Designing an antibody Fv against succinate dehydrogenase assembly factor 2 from Succinimonas

Target sequence: MITAGRLDSLRWQSRRGMKEIDLMLEPFVNRHIPELPDETVALYEKLLMCSDLELVRYLLRNVVPGDPELREIVELVISCHRKDFPDSAQGLE

Starting Fv, with heavy (H:) and light (L:) chains each numbered sequentially: VH: EVQLVESGGGLVQPGGSLRLSCAASGFTFSDYFMHWVRQAPGKGLEWVAYILSRRNSTDYADSVKGRFTISADTSKNTAYLQMNSLRAEDTAVYYCARYPVILTDGGPDGLDYWGQGTLVTVSS VL: DIQMTQSPSSLSASVGDRVTITCRASQDINNELAWYQQKPGKAPKLLIYSASSLQSGVPSRFSGSGSGTDFTLTISSLQPEDFATYYCQQDQHLPWTFGQGTKVEIK

This is the structural model for those sequences.
Amino acid sequence: MITAGRLDSLRWQSRRGMKEIDLMLEPFVNRHIPELPDETVALYEKLLMCSDLELVRYLLRNVVPGDPELREIVELVISCHRKDFPDSAQGLE
Amino acid sequence: EVQLVESGGGLVQPGGSLRLSCAASGFTFSDYFMHWVRQAPGKGLEWVAYILSRRNSTDYADSVKGRFTISADTSKNTAYLQMNSLRAEDTAVYYCARYPVILTDGGPDGLDYWGQGTLVTVSS
Amino acid sequence: DIQMTQSPSSLSASVGDRVTITCRASQDINNELAWYQQKPGKAPKLLIYSASSLQSGVPSRFSGSGSGTDFTLTISSLQPEDFATYYCQQDQHLPWTFGQGTKVEIK
Repeated sequence: MITAGRLDSLRWQSRRGMKEIDLMLEPFVNRHIPELPDETVALYEKLLMCSDLELVRYLLRNVVPGDPELREIVELVISCHRKDFPDSAQGLE
Repeated sequence: EVQLVESGGGLVQPGGSLRLSCAASGFTFSDYFMHWVRQAPGKGLEWVAYILSRRNSTDYADSVKGRFTISADTSKNTAYLQMNSLRAEDTAVYYCARYPVILTDGGPDGLDYWGQGTLVTVSS
Repeated sequence: DIQMTQSPSSLSASVGDRVTITCRASQDINNELAWYQQKPGKAPKLLIYSASSLQSGVPSRFSGSGSGTDFTLTISSLQPEDFATYYCQQDQHLPWTFGQGTKVEIK
């Protein structure tokens, strides 16, 4: 189970200052990370270490990451976003 | 019409500094990552850095981290590359190029427009 | 870092020839590969993105193919204006890296 301090750190890191990315990452970290296993939380931390350019490519442009771990977490973030915001997900692909 | 114009190149001694400019026109500046790519004389291309001006988002090649700083002035549609602690291996033509944040229907997933380049020579 | 290796380093061909340039990535980059043309004294020009998508305004004699680690740029009928150096570039992962270039000379 994620600690409150680790979760607060991830919330801070999830605010990239780009509206398009923040609309995907902020709901994910607030709604889904608290309920995810530690292994998956570690993948999210790895995703947040990517540059904003890489995040745009993975999350907004359907670029499939070469790294299998990034691929897994990117798919989860996108899937959760589609479930959370079904009306708005049409423009993200 | 999309245009990118680099300026600020010149001759500088090792350890010196130079600031390059990339003036952009013909597109919404904040919708693009602005990249610097350099080419040493007679050599290939090397990616240097990017900026997204909306939020001053940046990243750098390892070869220039700590020495180069990329910045932008959105009111002037201009990206800048501040180059400090210059070395002989930094001698190159420096190009700026754009890369879109969001692809709308069939837009290019690449560096679709480049400036003419500006030459930086680092020599004693 | 992902290394990009082009082959050949240079070639000479006649107008009308079919020209093929290859690019190999040091690891799987899916289809995240672009091709650029650079004429002497000029900036690079985007030809192909996403391995096979032709950039607007680029003649249809240019085509790209491949995925994974092995990629090919083809010029189906070489024209005098195609005298240039060609670079492949991966955009799968930062730092973005380029092949060393292939110089195409017209006989």

All structures and binding effects here were computed rather than measured, and they may be mistaken.

Round 1 combined H:P100F and L:H93R, and predicted affinity rose. In CDR-L3, L:His93 had hydrogen-bonded to the target's Glu54; the longer, positive arginine formed a salt bridge with it and packed against Leu70. Neighboring L:Gln92 gained contacts with the target's Tyr58 and Pro65. In CDR-H3, H:Phe100 kept the proline's backbone hydrogen bond to the target's Arg61. The new charge pair was a plausible source of the gain, though this round could not separate the edits. Both were carried forward.

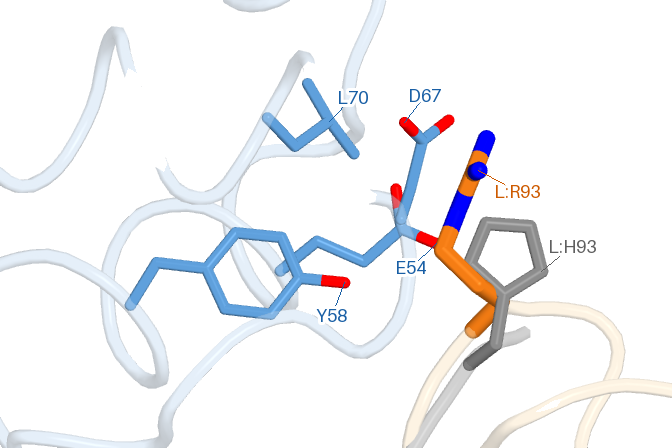
L:H93R beside the target's Glu54, Tyr58, Asp67 and Leu70, with the old side chain gray, the new one orange and target residues blue. These views use one predicted model apiece and draw its polar contacts as dashes; the text follows the consensus of the predictions, so the two can differ.

Round 2 introduced H:F33V and H:D59L, a pair strongly disfavored by the calculation, which found no reliable bound structure. H:Phe33 in CDR-H1 had rested on the target's helical Leu53 and Val56, whereas H:Asp59 in CDR-H2 only grazed Ser51. Valine may have been too short to cover that hydrophobic patch, but either edit could have been responsible. Both were discarded.

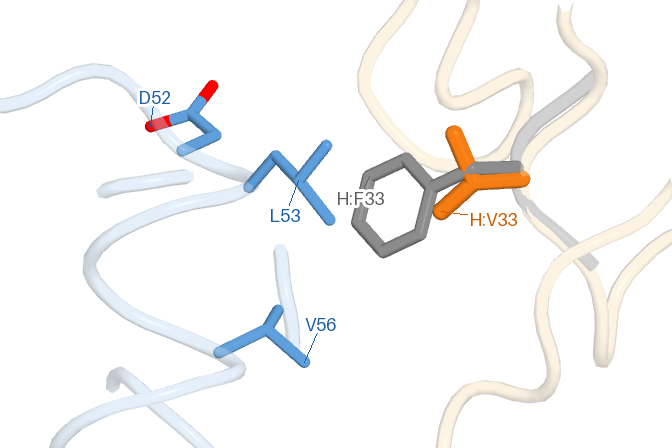
H:F33V with the target's Asp52, Leu53 and Val56.

In round 3, H:R54N, H:F100I and L:L94F left predicted affinity about the same. H:Asn54 lost the arginine's salt bridge to the target's Glu20, while H:Ile100 preserved the backbone bond to Arg61. In CDR-L3, L:Phe94 retained the leucine's contacts with the target's Leu53 and Glu54 and also reached Ser51. Gains and losses may have canceled, and the best design so far stood.

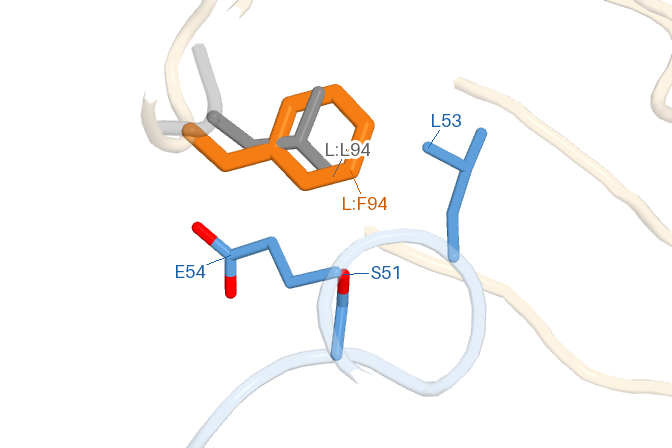
L:L94F with the target's Ser51, Leu53 and Glu54.

Round 4 paired L:Q92M with L:R93K, and predicted affinity fell sharply, with no dependable placement of the Fv. L:Gln92 had hydrogen-bonded to the target's Tyr58 and to the loop backbone at Val64 and Gly66, and methionine has no amide to do this. Lysine kept the charge of L:Arg93 but might have reached the target's Glu54 and Leu70 less well. The effects could not be separated, and neither edit was kept.

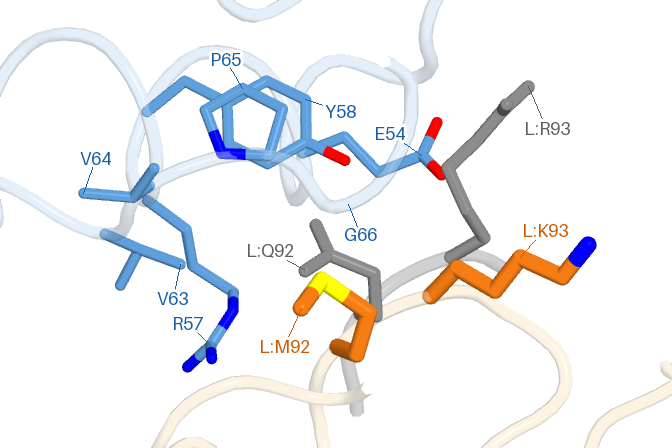
L:Q92M and L:R93K with the target's Glu54, Arg57, Tyr58 and Val63 through Gly66.

Round 5 tested H:F100R alone, an edit expected to reduce affinity. The backbone bond to the target's Arg61 survived, and H:Asp109 gained packing on that residue, so the contacts did not explain the decline. A positive side chain may have been unwelcome so near Arg61. H:Phe100 stayed.

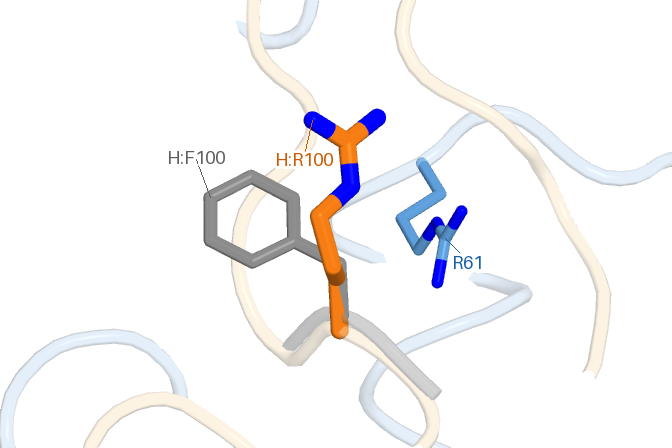
H:F100R with the target's Arg61.

Round 6 made H:F100P and L:R93Q, and the calculation disfavored them. The restored proline still bonded through its backbone to the target's Arg61, but neutral L:Gln93 held no lasting contact in place of the arginine's with Glu54 and Leu70. L:Gln92 also let go of the target's Tyr58 and Pro65. Much of what round 1 had added was thus undone, and the pair was rejected.

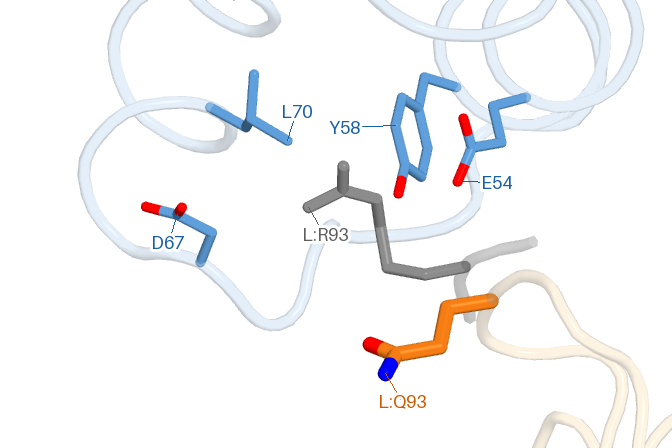
L:R93Q with the target's Glu54, Tyr58, Asp67 and Leu70.

With H:Y50Q in round 7, predicted affinity fell steeply. H:Tyr50 in CDR-H2 had packed on the target's Ser51 and Leu53 and hydrogen-bonded to the Leu53 backbone. Glutamine made no persistent contact. Although it can form hydrogen bonds, it probably could not replace a rigid ring that both covered the leucine and positioned a hydroxyl. Tyrosine was retained.

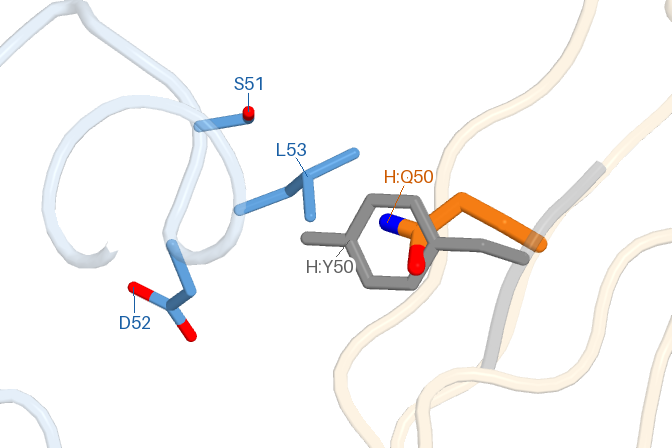
H:Y50Q with the target's Ser51, Asp52 and Leu53.

The single edit of round 8, L:R93L, was expected to reduce affinity. Leucine merely brushed the target's Glu54 and Tyr58, without the arginine's salt bridge to Glu54 or its packing on Leu70. This isolated the contribution of L:Arg93, which was kept, and suggested that hydrophobic bulk could not substitute for its length and charge.

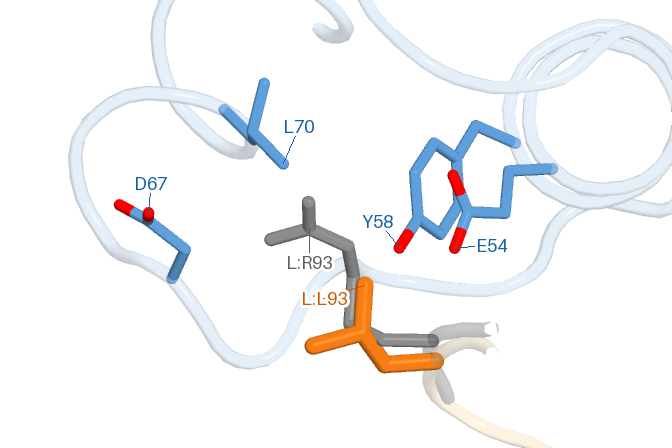
L:R93L with the target's Glu54, Tyr58, Asp67 and Leu70.

Round 9 brought together H:S30G, H:F100P and L:R93N, and predicted affinity fell. H:Ser30 in CDR-H1 had no stable contact, nor did the glycine, and H:Pro100 kept the backbone bond to the target's Arg61. Short, neutral L:Asn93 lost the target's Glu54 and Leu70 and only skimmed Tyr58, to which L:Gln92 no longer hydrogen-bonded. The pattern echoed round 6, and all three edits were dropped.

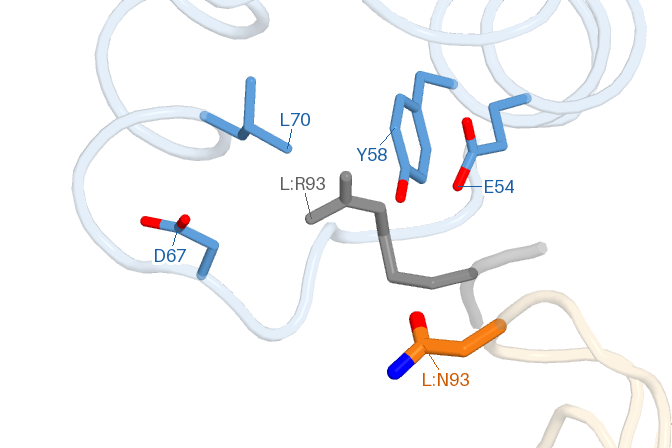
L:R93N with the target's Glu54, Tyr58, Asp67 and Leu70.

Round 10 tried H:R55K in CDR-H2, which was favored by the calculation. The arginine had packed on the target's Gly17 and Met18 and hydrogen-bonded to the Gly17 backbone. Lysine kept that packing, extended it to Arg16, moved the hydrogen bond to the Arg16 backbone and added a salt bridge with Asp52. Its compact charged tip may have fitted this site more easily. The edit joined the best design so far.

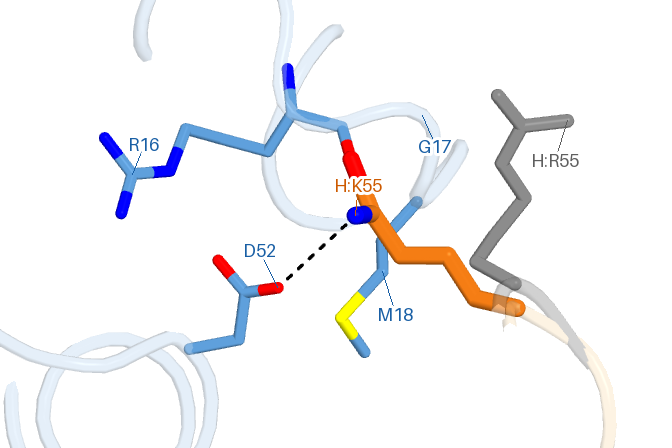
H:R55K with the target's Arg16, Gly17, Met18 and Asp52.

Round 11 applied H:I102L, H:G110Y and L:W96F, together expected to enhance affinity. H:Ile102 had packed on the target's Glu20, whereas the leucine made a backbone hydrogen bond to Arg61. H:Tyr110, like the glycine, made no steady contact, and L:Phe96 packed on the target's Leu53 as tryptophan had.

CDR-H3 appeared to rearrange its hold on the target's Arg61: H:Thr104 and H:Gly107 gained backbone bonds to it, while H:Tyr99 and H:Phe100 lost their hydrogen bonds. H:Arg54 also gave up its salt bridge to the target's Glu20. No single edit could be credited, and all three were carried forward.

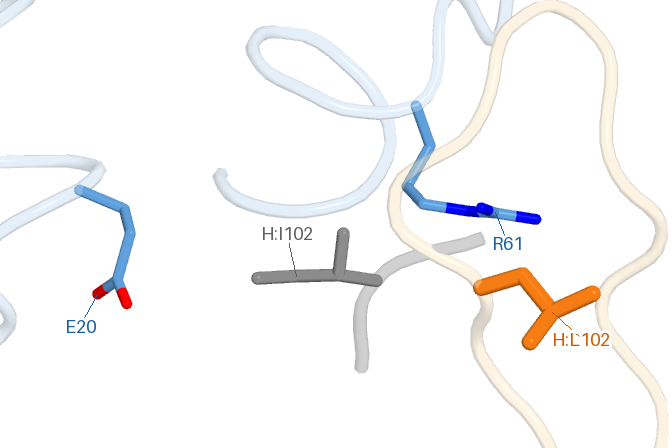
H:I102L with the target's Glu20 and Arg61.

In round 12, H:Y50R was strongly disfavored by the calculation, and no credible complex emerged. The tyrosine had still been packing on the target's Leu53, a hydrophobic surface likely to suit a flexible, charged side chain poorly. As with glutamine, the result pointed to the value of the ring, and H:Tyr50 remained.

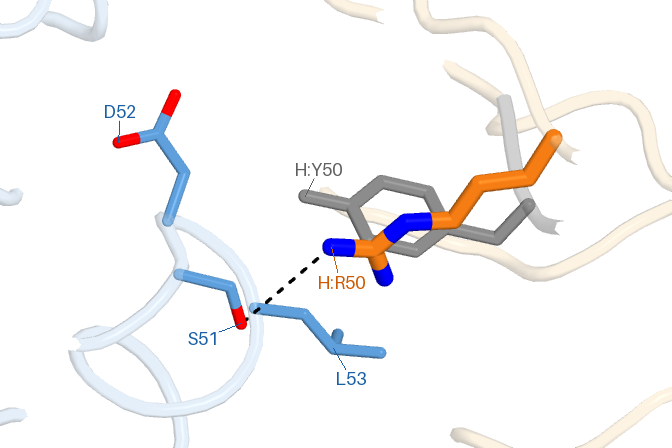
H:Y50R with the target's Ser51, Asp52 and Leu53.

Round 13 introduced L:L94H, and predicted affinity dropped markedly. Histidine kept the leucine's backbone bond to the target's Glu54 and added packing on Ser51 and Glu54, while H:Thr104 lost its backbone bond to Arg61. These changes hardly accounted for so large a loss. Since phenylalanine had been tolerated alongside other edits in round 3, polarity seemed a likelier problem than ring size. L:Leu94 was kept.

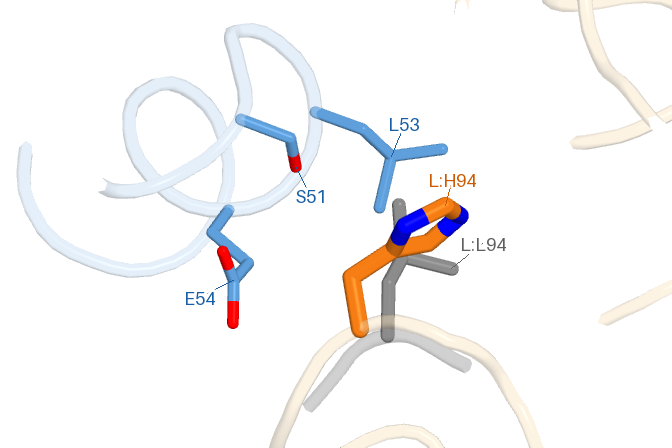
L:L94H with the target's Ser51, Leu53 and Glu54.

Round 14 changed CDR-L1 with L:D28W and L:E32A, which were expected to reduce affinity greatly. L:Asp28 had formed a salt bridge with the target's Arg71, and L:Glu32 another with Arg57 while packing on Val63. Tryptophan lay against the target's Val64, Gly66 and Arg71, but alanine scarcely reached Arg57. The extra packing apparently could not repay the lost charge pairs, though each edit's share was unknown. Neither was adopted.

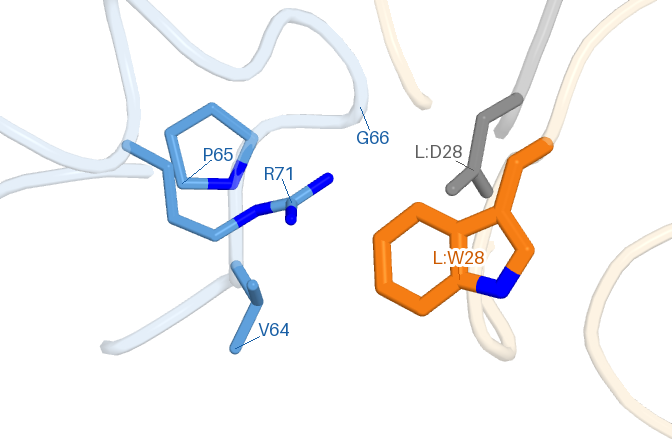
L:D28W with the target's Val64, Pro65, Gly66 and Arg71.

Round 15 shortened a CDR-H3 side chain with H:V101A, and predicted affinity rose. Valine had packed on the target's Arg61, which alanine only just touched. Adjacent H:Leu102 gained packing on the target's Met18, while L:Arg93 lost Leu70 and L:Phe96 lost Leu53. The contacts alone gave no clear explanation, but removing a branched side chain may have let the loop settle more comfortably. The edit was carried forward.

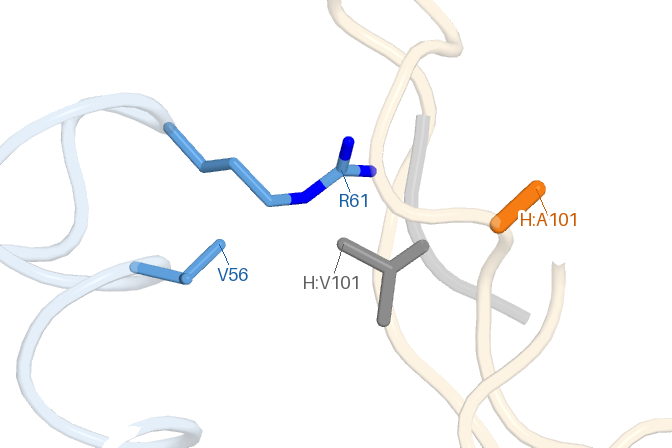
H:V101A with the target's Val56 and Arg61.

Round 16 made the nearby edit H:L103A, and predicted affinity fell. The leucine had packed on the target's Glu20, whereas alanine only grazed Arg61. H:Phe100 lost its packing on the target's Val56 and Arg57, and the salt bridge to Glu20, by now made by H:Lys55, passed to H:Arg54. The bulk of H:Leu103 may have supported the surrounding loop as well as its own contact, and it was retained.

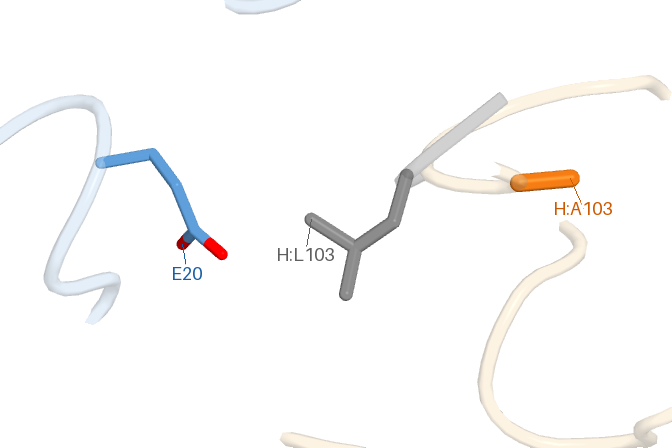
H:L103A with the target's Glu20.

Round 17 combined H:D59A, H:T104Q and H:G107Y, with essentially no change in predicted affinity. H:Ala59 lost the aspartate's marginal contact with the target's Ser51. H:Gln104 and H:Tyr107 both kept their backbone bonds to the target's Arg61, although the threonine's side-chain bond disappeared. Reliance on backbone atoms could explain the tolerance. The best design so far was unchanged.

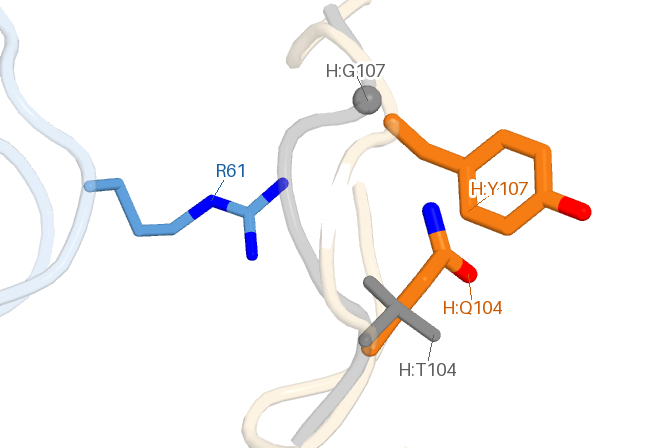
H:T104Q and H:G107Y with the target's Arg61.

Round 18 tested H:Y50R, H:D109S and L:L94I, a set heavily disfavored by the calculation, which gave no trustworthy binding arrangement. H:Tyr50 had engaged the target's Leu53, H:Asp109 in CDR-H3 had formed salt bridges with Arg57 and Arg61, and L:Leu94 had contacted Glu54. Serine could not supply the aspartate's charge, but H:Y50R alone had been highly damaging in round 12, so little could be concluded about the other edits. None was kept.

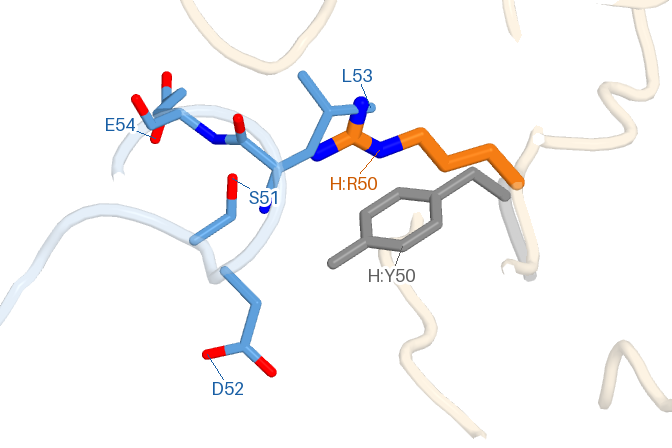
H:Y50R, laid onto the earlier design's pose, with the target's Ser51, Asp52, Leu53 and Glu54.

The best design overall came from round 15 and carried H:R55K, H:P100F, H:V101A, H:I102L, H:G110Y, L:H93R and L:W96F. Its interface was modelled with confidence, and its predicted affinity was far above that of the starting Fv.

Final sequence: VH: EVQLVESGGGLVQPGGSLRLSCAASGFTFSDYFMHWVRQAPGKGLEWVAYILSRKNSTDYADSVKGRFTISADTSKNTAYLQMNSLRAEDTAVYYCARYFALLTDGGPDYLDYWGQGTLVTVSS VL: DIQMTQSPSSLSASVGDRVTITCRASQDINNELAWYQQKPGKAPKLLIYSASSLQSGVPSRFSGSGSGTDFTLTISSLQPEDFATYYCQQDQRLPFTFGQGTKVEIK

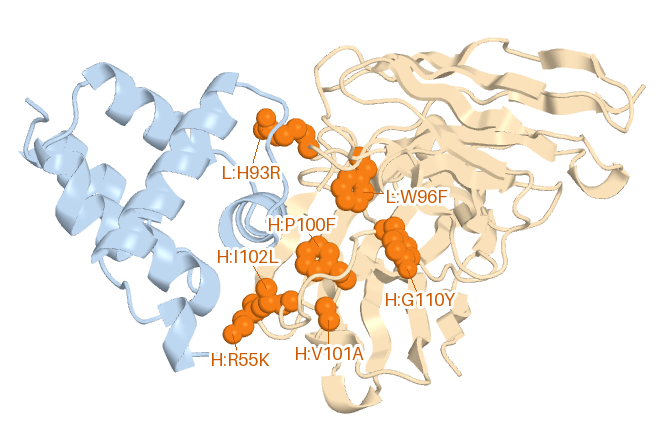
The final complex, with the target pale blue, the binder pale orange and side chains that differ from the start as orange spheres.

Against this target, the predictions favored aromatic cover for its hydrophobic Leu53 and Val56, supplied by H:Tyr50, H:Phe33 and H:Phe100, with the clearest evidence for the tyrosine. Around that patch they favored complementary charges: L:Arg93 for the target's Glu54, H:Lys55 near Glu20 and Asp52, and the acidic L:Asp28, L:Glu32, L:Asp91 and H:Asp109 for Arg71, Arg57 and Arg61, although these acids were never tested singly. The amide of L:Gln92 suited the target's Tyr58 and the adjoining loop backbone. The preferred CDR-H3 held the target's Arg61 partly through backbone bonds, with a small H:Ala101 beside the bulkier H:Leu102 and H:Leu103.

The predictions argued against replacing the ring of H:Tyr50 with a flexible polar or charged side chain, neutralizing L:Arg93, putting arginine in place of H:Phe100 or histidine in place of L:Leu94, trimming H:Leu103, and removing the CDR-L1 acids together.